Biochemist: How does a small protein grip a site that mixes greasy side chains with charges and exposed backbone? That is the problem posed by this thioesterase domain-containing protein from Tuberaceae, and our candidate is an 83-residue minibinder.

Target: MASQTPWLSKALTPAEKIHSFFNNIDPNPETKIYDTTLRRDELTLLSAACAPAGTSTFEFTVAPSHTNRMGILHGGCAALIFDVCTTTALSPIAREGFWDYLGITRSLNISYFRPAPVGTVLLIRSEVVQAGRRLATIKGVISRKDDGKVCYTAEHLKVNIPVPSL

Starting binder: SNYVKIKWANLTYTFNKKTKEWVITVKAPEYAIDEFFALYAGKKYTLEELLEIIYKAKNDFRFDFGLNFQINRLIELVKKVAS

A model of the two together, with the target as the first chain:
Amino acid sequence: MASQTPWLSKALTPAEKIHSFFNNIDPNPETKIYDTTLRRDELTLLSAACAPAGTSTFEFTVAPSHTNRMGILHGGCAALIFDVCTTTALSPIAREGFWDYLGITRSLNISYFRPAPVGTVLLIRSEVVQAGRRLATIKGVISRKDDGKVCYTAEHLKVNIPVPSL
Amino acid sequence: SNYVKIKWANLTYTFNKKTKEWVITVKAPEYAIDEFFALYAGKKYTLEELLEIIYKAKNDFRFDFGLNFQINRLIELVKKVAS
Repeated sequence: MASQTPWLSKALTPAEKIHSFFNNIDPNPETKIYDTTLRRDELTLLSAACAPAGTSTFEFTVAPSHTNRMGILHGGCAALIFDVCTTTALSPIAREGFWDYLGITRSLNISYFRPAPVGTVLLIRSEVVQAGRRLATIKGVISRKDDGKVCYTAEHLKVNIPVPSL
Repeated sequence: SNYVKIKWANLTYTFNKKTKEWVITVKAPEYAIDEFFALYAGKKYTLEELLEIIYKAKNDFRFDFGLNFQINRLIELVKKVAS
């Protein structure tokens, strides 16, 4: 039988696992996240690793469509970016029977420190702090690429529930 | 058996092959998605009605990337069972 979870293949690199997961759940790169102006293809994967911890790094350039009236990245958009990007940090360490489908959100806590105006290039660094069989904690940091200053941080608590089955 | 059951979280979606009707049951709700579907428990639904309820859940929980993926899998499985 064809594999039901090709993104868990041991033959894939960490980055390939993240790409494979996206392609299997939503092959259209222009899909809008939350039916908003934020599209999945605006998040560019730069790197990923499985050791010593699951990690991913994305790049994102703030466009006018992502901003409030002041031309600053909307706090809600930052939350959507964190929800997606921190989840992907589990993909490099996921395997059959262990976070196969990357779980669901229990909580997502965000701290806002600095604004990101239109044109700012952001790096989203995500790291799995701990992953048990049922619960995982992932931290996220969004910083400005040009000077490394932190704009936002997040802590994402996820629950590994089985997907729908017969 | 005349019944097919789909299990997810603390929910069961039961399909009656003879009547082509679905019933949702919830045991010991734990997650927000359990509480959502509890509002629709105990009634008989056509496929179209069940899918409408699931799409409501998809909209209400669209903030949760991982959960939304699982709702998509539920939709696929429900359609497969009913086909």

Structural biologist: It has to cover the nonpolar patches while leaving polar groups a partner or access to water. The binder's third helix lies against the target's F21, I25 and V84, two loops reach toward the target's I104 and R134, and the first strand meets the target's C-terminal tail. All the structures and binding effects here are predictions from computer models, not measurements.

Biochemist: What is your verdict on L67Q, Q70V and R73F together: help, hindrance or neither?

Structural biologist: A large predicted hindrance. In the third helix, L67 rests on the target's I104, Q70 meets its I161 and V163, and R73 grazes its Y101. The mutant has no reliable placement. Putting a polar amide against I104 may be costly, but the three replacements cannot be separated.

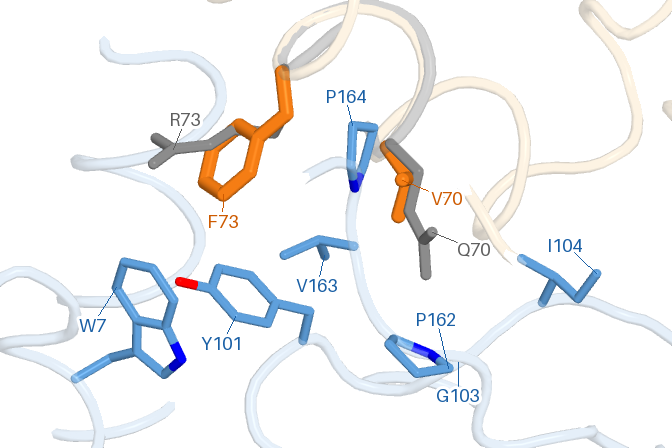
Q70V and R73F laid onto the earlier pose near target Y101, I104 and V163, with old side chains gray, new ones orange and target residues blue. The close-ups each come from a single predicted structure, whose polar contacts are dashed; the text follows the consensus of the predictions, so the two can differ.

Biochemist: What do E30W, Y31E and G66K do to affinity?

Structural biologist: They are predicted to lower it sharply. Loop residue E30 forms a salt bridge with the target's R134, while Y31 hydrogen-bonds to that arginine and covers the target's I104, V159 and I161. Helical G66 just brushes target G103, I104 and K158. No convincing complex emerges. Losing the salt bridge, charging a greasy contact and crowding the glycine's position could each contribute.

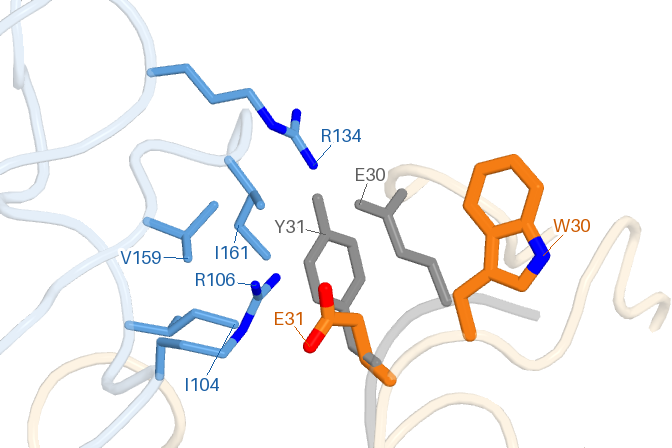
Y31E and E30W laid onto the earlier pose beside target I104, R134, V159 and I161.

Biochemist: Do Q70H and L74R undermine what the baseline does well?

Structural biologist: Yes, severely in the prediction. Besides altering position 70, they put a charge where helical L74 lies against the target's P164, and the binding geometry becomes uncertain. A proline ring offers arginine no charged partner, though histidine may share the blame.

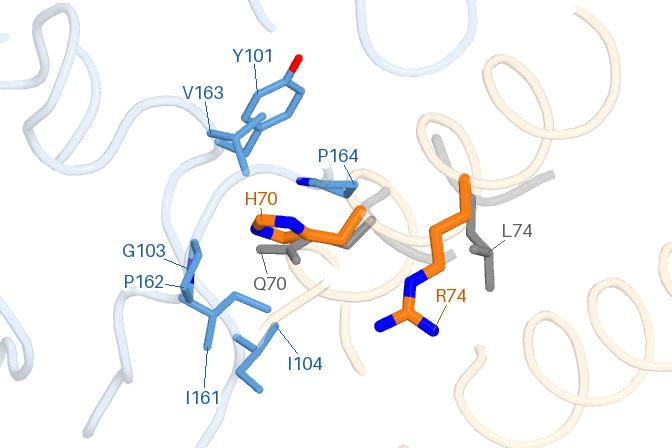
Q70H and L74R near target I161, V163 and P164.

Biochemist: How would R62E change engagement with the target?

Structural biologist: It weakens the modelled engagement. Either side chain at this loop position leans on the target's Y34, and the binder even gains contacts elsewhere, so the contacts do not explain the loss. An extra negative charge might be unwelcome near the target's D35 and D83.

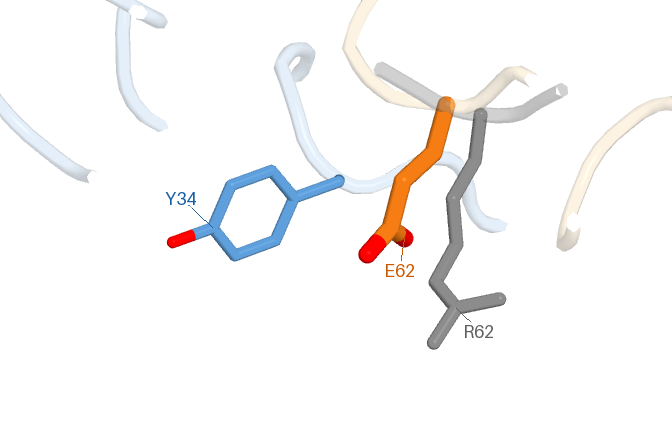
R62E beside target Y34.

Biochemist: What is the likely effect of F65L with Q70M?

Structural biologist: Likely a loss in binding. At the start of the third helix, leucine keeps phenylalanine's contacts with target F21, I25, V84 and T87, but loses F22 and a backbone hydrogen bond to D83. Methionine extends to target G103, I104 and P164, while the binder's D64 loses one hydrogen bond to target T105. Either replacement could be responsible.

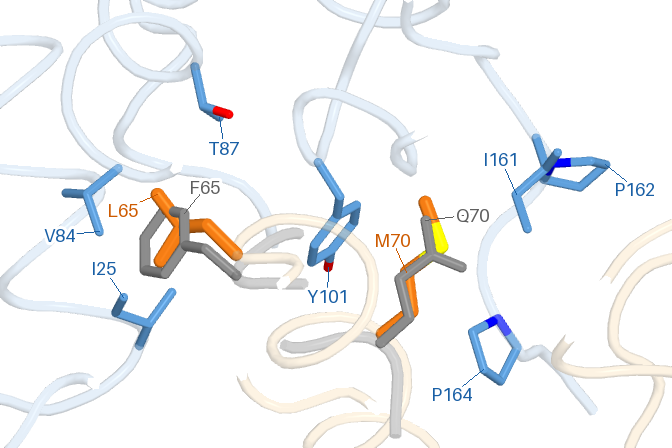
F65L and Q70M among target I25, V84, T87, I161 and P164.

Biochemist: Is I6K a help or a hindrance?

Structural biologist: A major hindrance, by prediction. I6 only skims the target's P164, S165 and L166, yet with lysine the binder finds no dependable pose. So light a contact hardly explains that. Isoleucine favors strand structure and may steady the neighboring K7, whose backbone pairs with target S165.

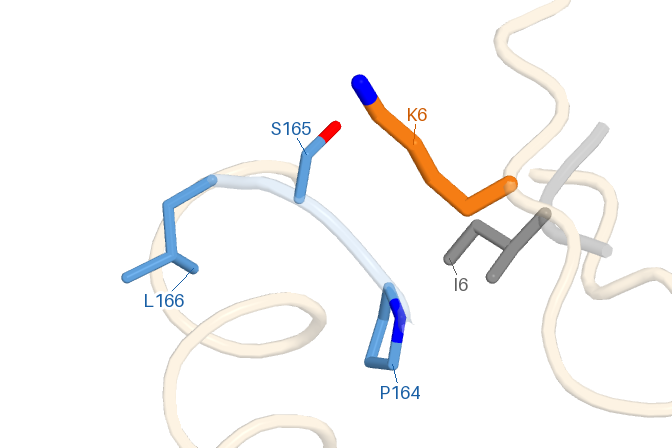
I6K beside target P164, S165 and L166.

Biochemist: What happens to affinity with Y31F, F63Y and F69M?

Structural biologist: Predicted affinity rises, and this becomes the baseline. F31 gives up the hydrogen bond to target R134 but still covers I104, V159 and I161, so the ring appears to matter more than the hydroxyl. Loop residue 63 shifts from target Y34 to L80. Flexible M69 retains target F21 and I25, exchanging W7 and Y101 for D26, and the binder's R73 gains a hydrogen bond to target Y101. No single replacement can claim the credit.

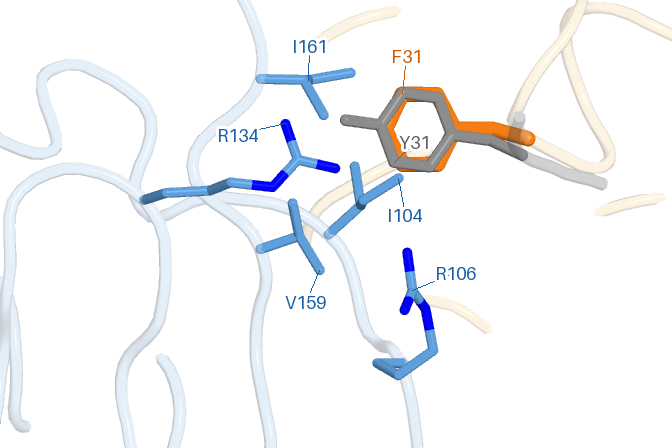
Y31F beside target I104, R134, V159 and I161.

Biochemist: Do N68Q and Q70M undercut this baseline?

Structural biologist: Yes, the models say they do. Neither amide at helical position 68 touches the target consistently. M70 adds target G103 and I104 to its contacts with Y101 and I161, but the binder's R73 loses its hydrogen bond and F65 leaves target T88. Methionine may gain its contacts at its neighbors' expense.

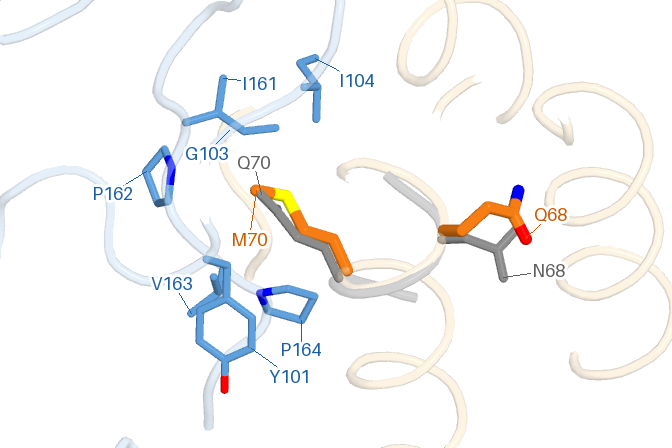
Q70M and N68Q with target Y101, G103, I104 and I161.

Biochemist: How would A9P, F65L and Q70M alter engagement?

Structural biologist: They weaken it in the prediction. Proline in the loop at position 9 settles against target I161, which alanine only grazed, and M70 adds target P164. L65 touches only target I25 and V84, losing phenylalanine's broad footprint and the backbone bond to D83. Q70M recurs in these losses, which makes it suspect, although it never appears alone.

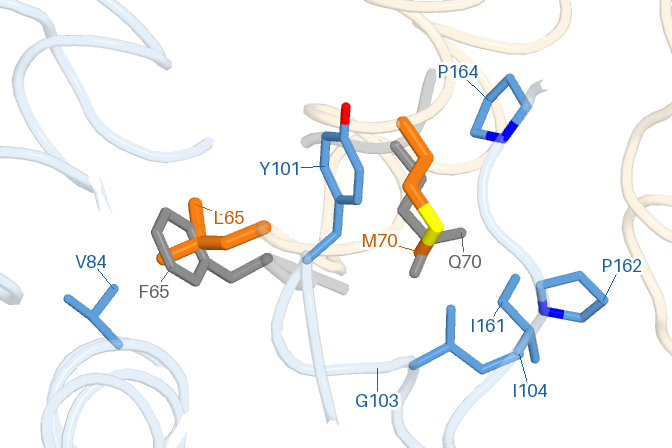
F65L and Q70M near target V84, Y101, I161 and P164.

Biochemist: What should we expect from A9G, Y63S and L74K?

Structural biologist: Likely a large loss in binding, with no trustworthy arrangement of the two chains. Glycine may loosen the binder's loop, serine removes the ring lying on target L80, and lysine brings charge to target P164. Both mutants with a positive residue at 74 fare badly, though each carries other replacements.

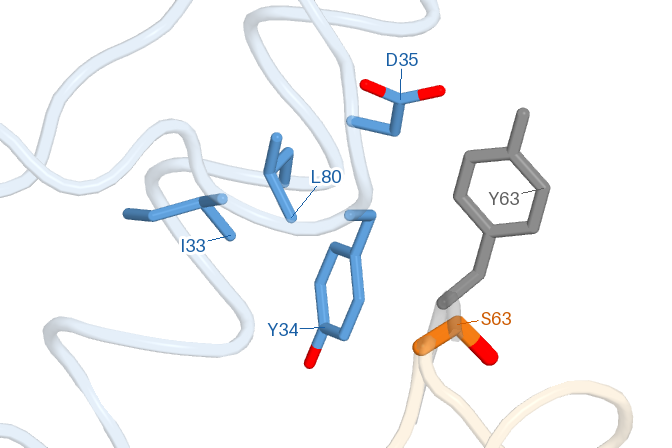
Y63S near target Y34, D35 and L80.

Biochemist: And your verdict on F65L with N68Q?

Structural biologist: A predicted help, and both are carried forward. L65 fits among target F21, I25, V84 and T87 and keeps the backbone bond to D83, while Q68 still has no steady partner. The binder's M69 gains target W7 and N24, and F31 gains target R106, although R73 loses its bond to Y101. Both replacements appeared earlier alongside Q70M, which adds to the suspicion of that methionine without showing which one helps here.

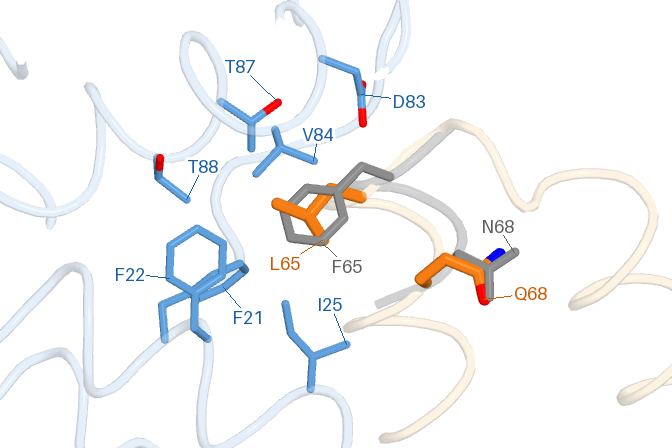
F65L and N68Q with target F21, I25, D83, V84 and T87.

Biochemist: What do K58E and N72I do to affinity?

Structural biologist: They lower the computed affinity. Position 58, in the second helix, makes no lasting target contact with either charge. N72, in the third, hydrogen-bonds to the backbone of target I25, whereas isoleucine cannot and scarcely reaches it. That lost bond is the visible explanation, though the charge reversal may also matter.

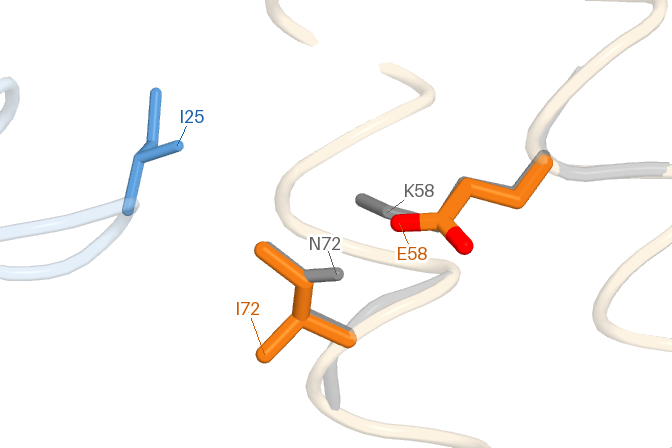
N72I and K58E with target I25.

Biochemist: Does Q70N undermine the baseline?

Structural biologist: No, it is predicted to build on it, and we keep it. Glutamine here touches target Y101, I161, V163 and P164, while asparagine, one methylene shorter, touches only Y101 and P164. The contacts alone do not explain the gain. Perhaps a compact amide lets the helix sit more comfortably against the target's tail.

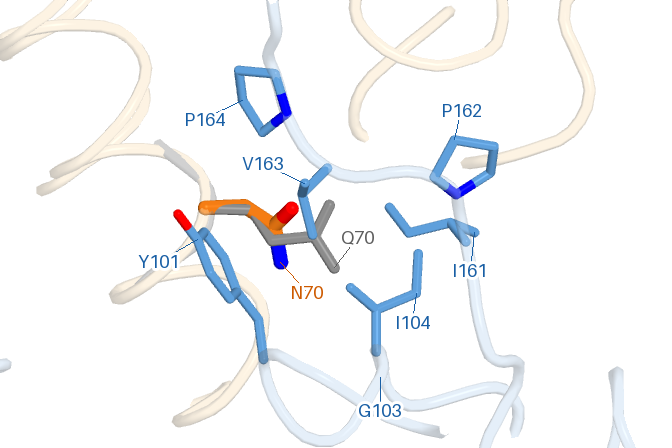
Q70N among target Y101, I161, V163 and P164.

Biochemist: How would L77N change engagement?

Structural biologist: It greatly weakens the predicted engagement. Further along the third helix, L77 covers target P164, S165 and L166. Asparagine trades all that for a hydrogen bond to the backbone of P164. Because an amide already bonds well with water, the new bond probably repays little of the lost nonpolar burial.

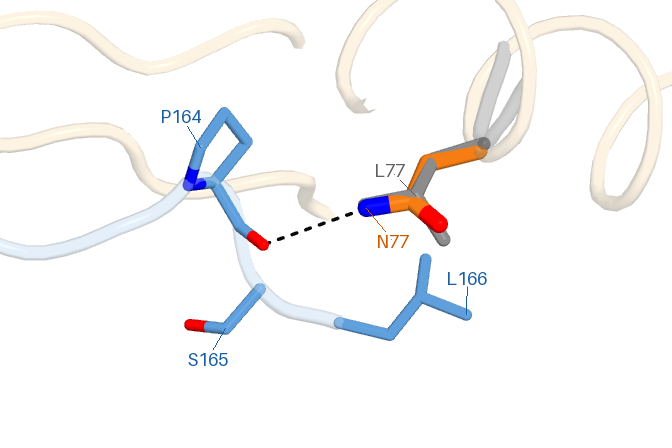
L77N beside target P164, S165 and L166.

Biochemist: What is the likely effect of N70Y?

Structural biologist: Likely a loss in binding. Tyrosine keeps target Y101 and P164, adds G103, I104, I161 and V163, and hydrogen-bonds to the backbone of G103 and I161. However, the binder's W8 loses target V163, and N72 loses its bond to target I25. The bulky ring may displace contacts worth more than its own.

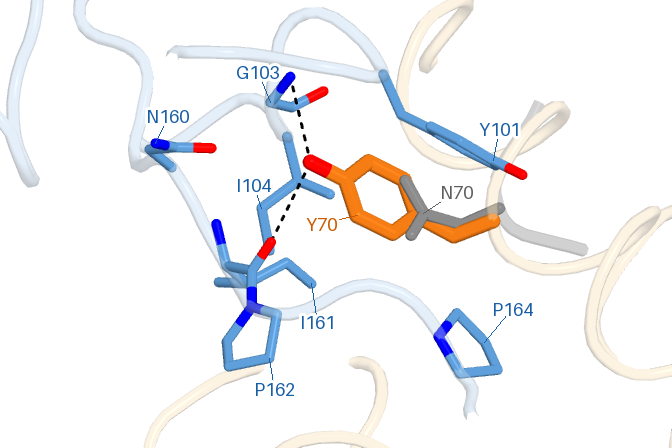
N70Y among target Y101, G103, I104, I161 and P164.

Biochemist: Which design comes out best overall?

Structural biologist: The one carrying Y31F, F63Y, F65L, N68Q, F69M and Q70N. It is predicted to bind far better than the starting binder, with a confidently modelled interface.

Final binder: SNYVKIKWANLTYTFNKKTKEWVITVKAPEFAIDEFFALYAGKKYTLEELLEIIYKAKNDFRYDLGLQMNINRLIELVKKVAS

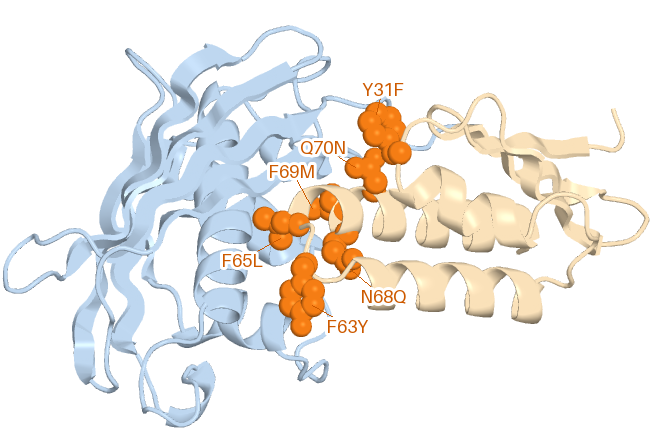
The whole final complex, with the target pale blue, the binder pale orange and side chains that differ from the start as orange spheres.

Biochemist: So what does this target want from a binder?

Structural biologist: The predictions favor nonpolar cover in three places. The binder's L65 and M69 meet the helical patch around target F21 and I25, with Y63 nearby on target L80. Its F31 and L67 cover target I104. Its W8, L74 and L77 hold the tail around target P164, and of these the evidence is most direct for L77.

Around that cover, the models favor polar groups with partners: the binder's E30 with target R106 and R134, and its K7, D64 and N72 with the backbone of target S165, T105 and I25. Position 70 does best with a small amide, and isoleucine is worth keeping at 6.

They argue against lysine at 6, glutamate at 62, asparagine at 77 and tyrosine at 70 and, less certainly, against methionine at 70 or positive charge at 74. Here, a side chain that touches more of the target can still make the predicted binding weaker.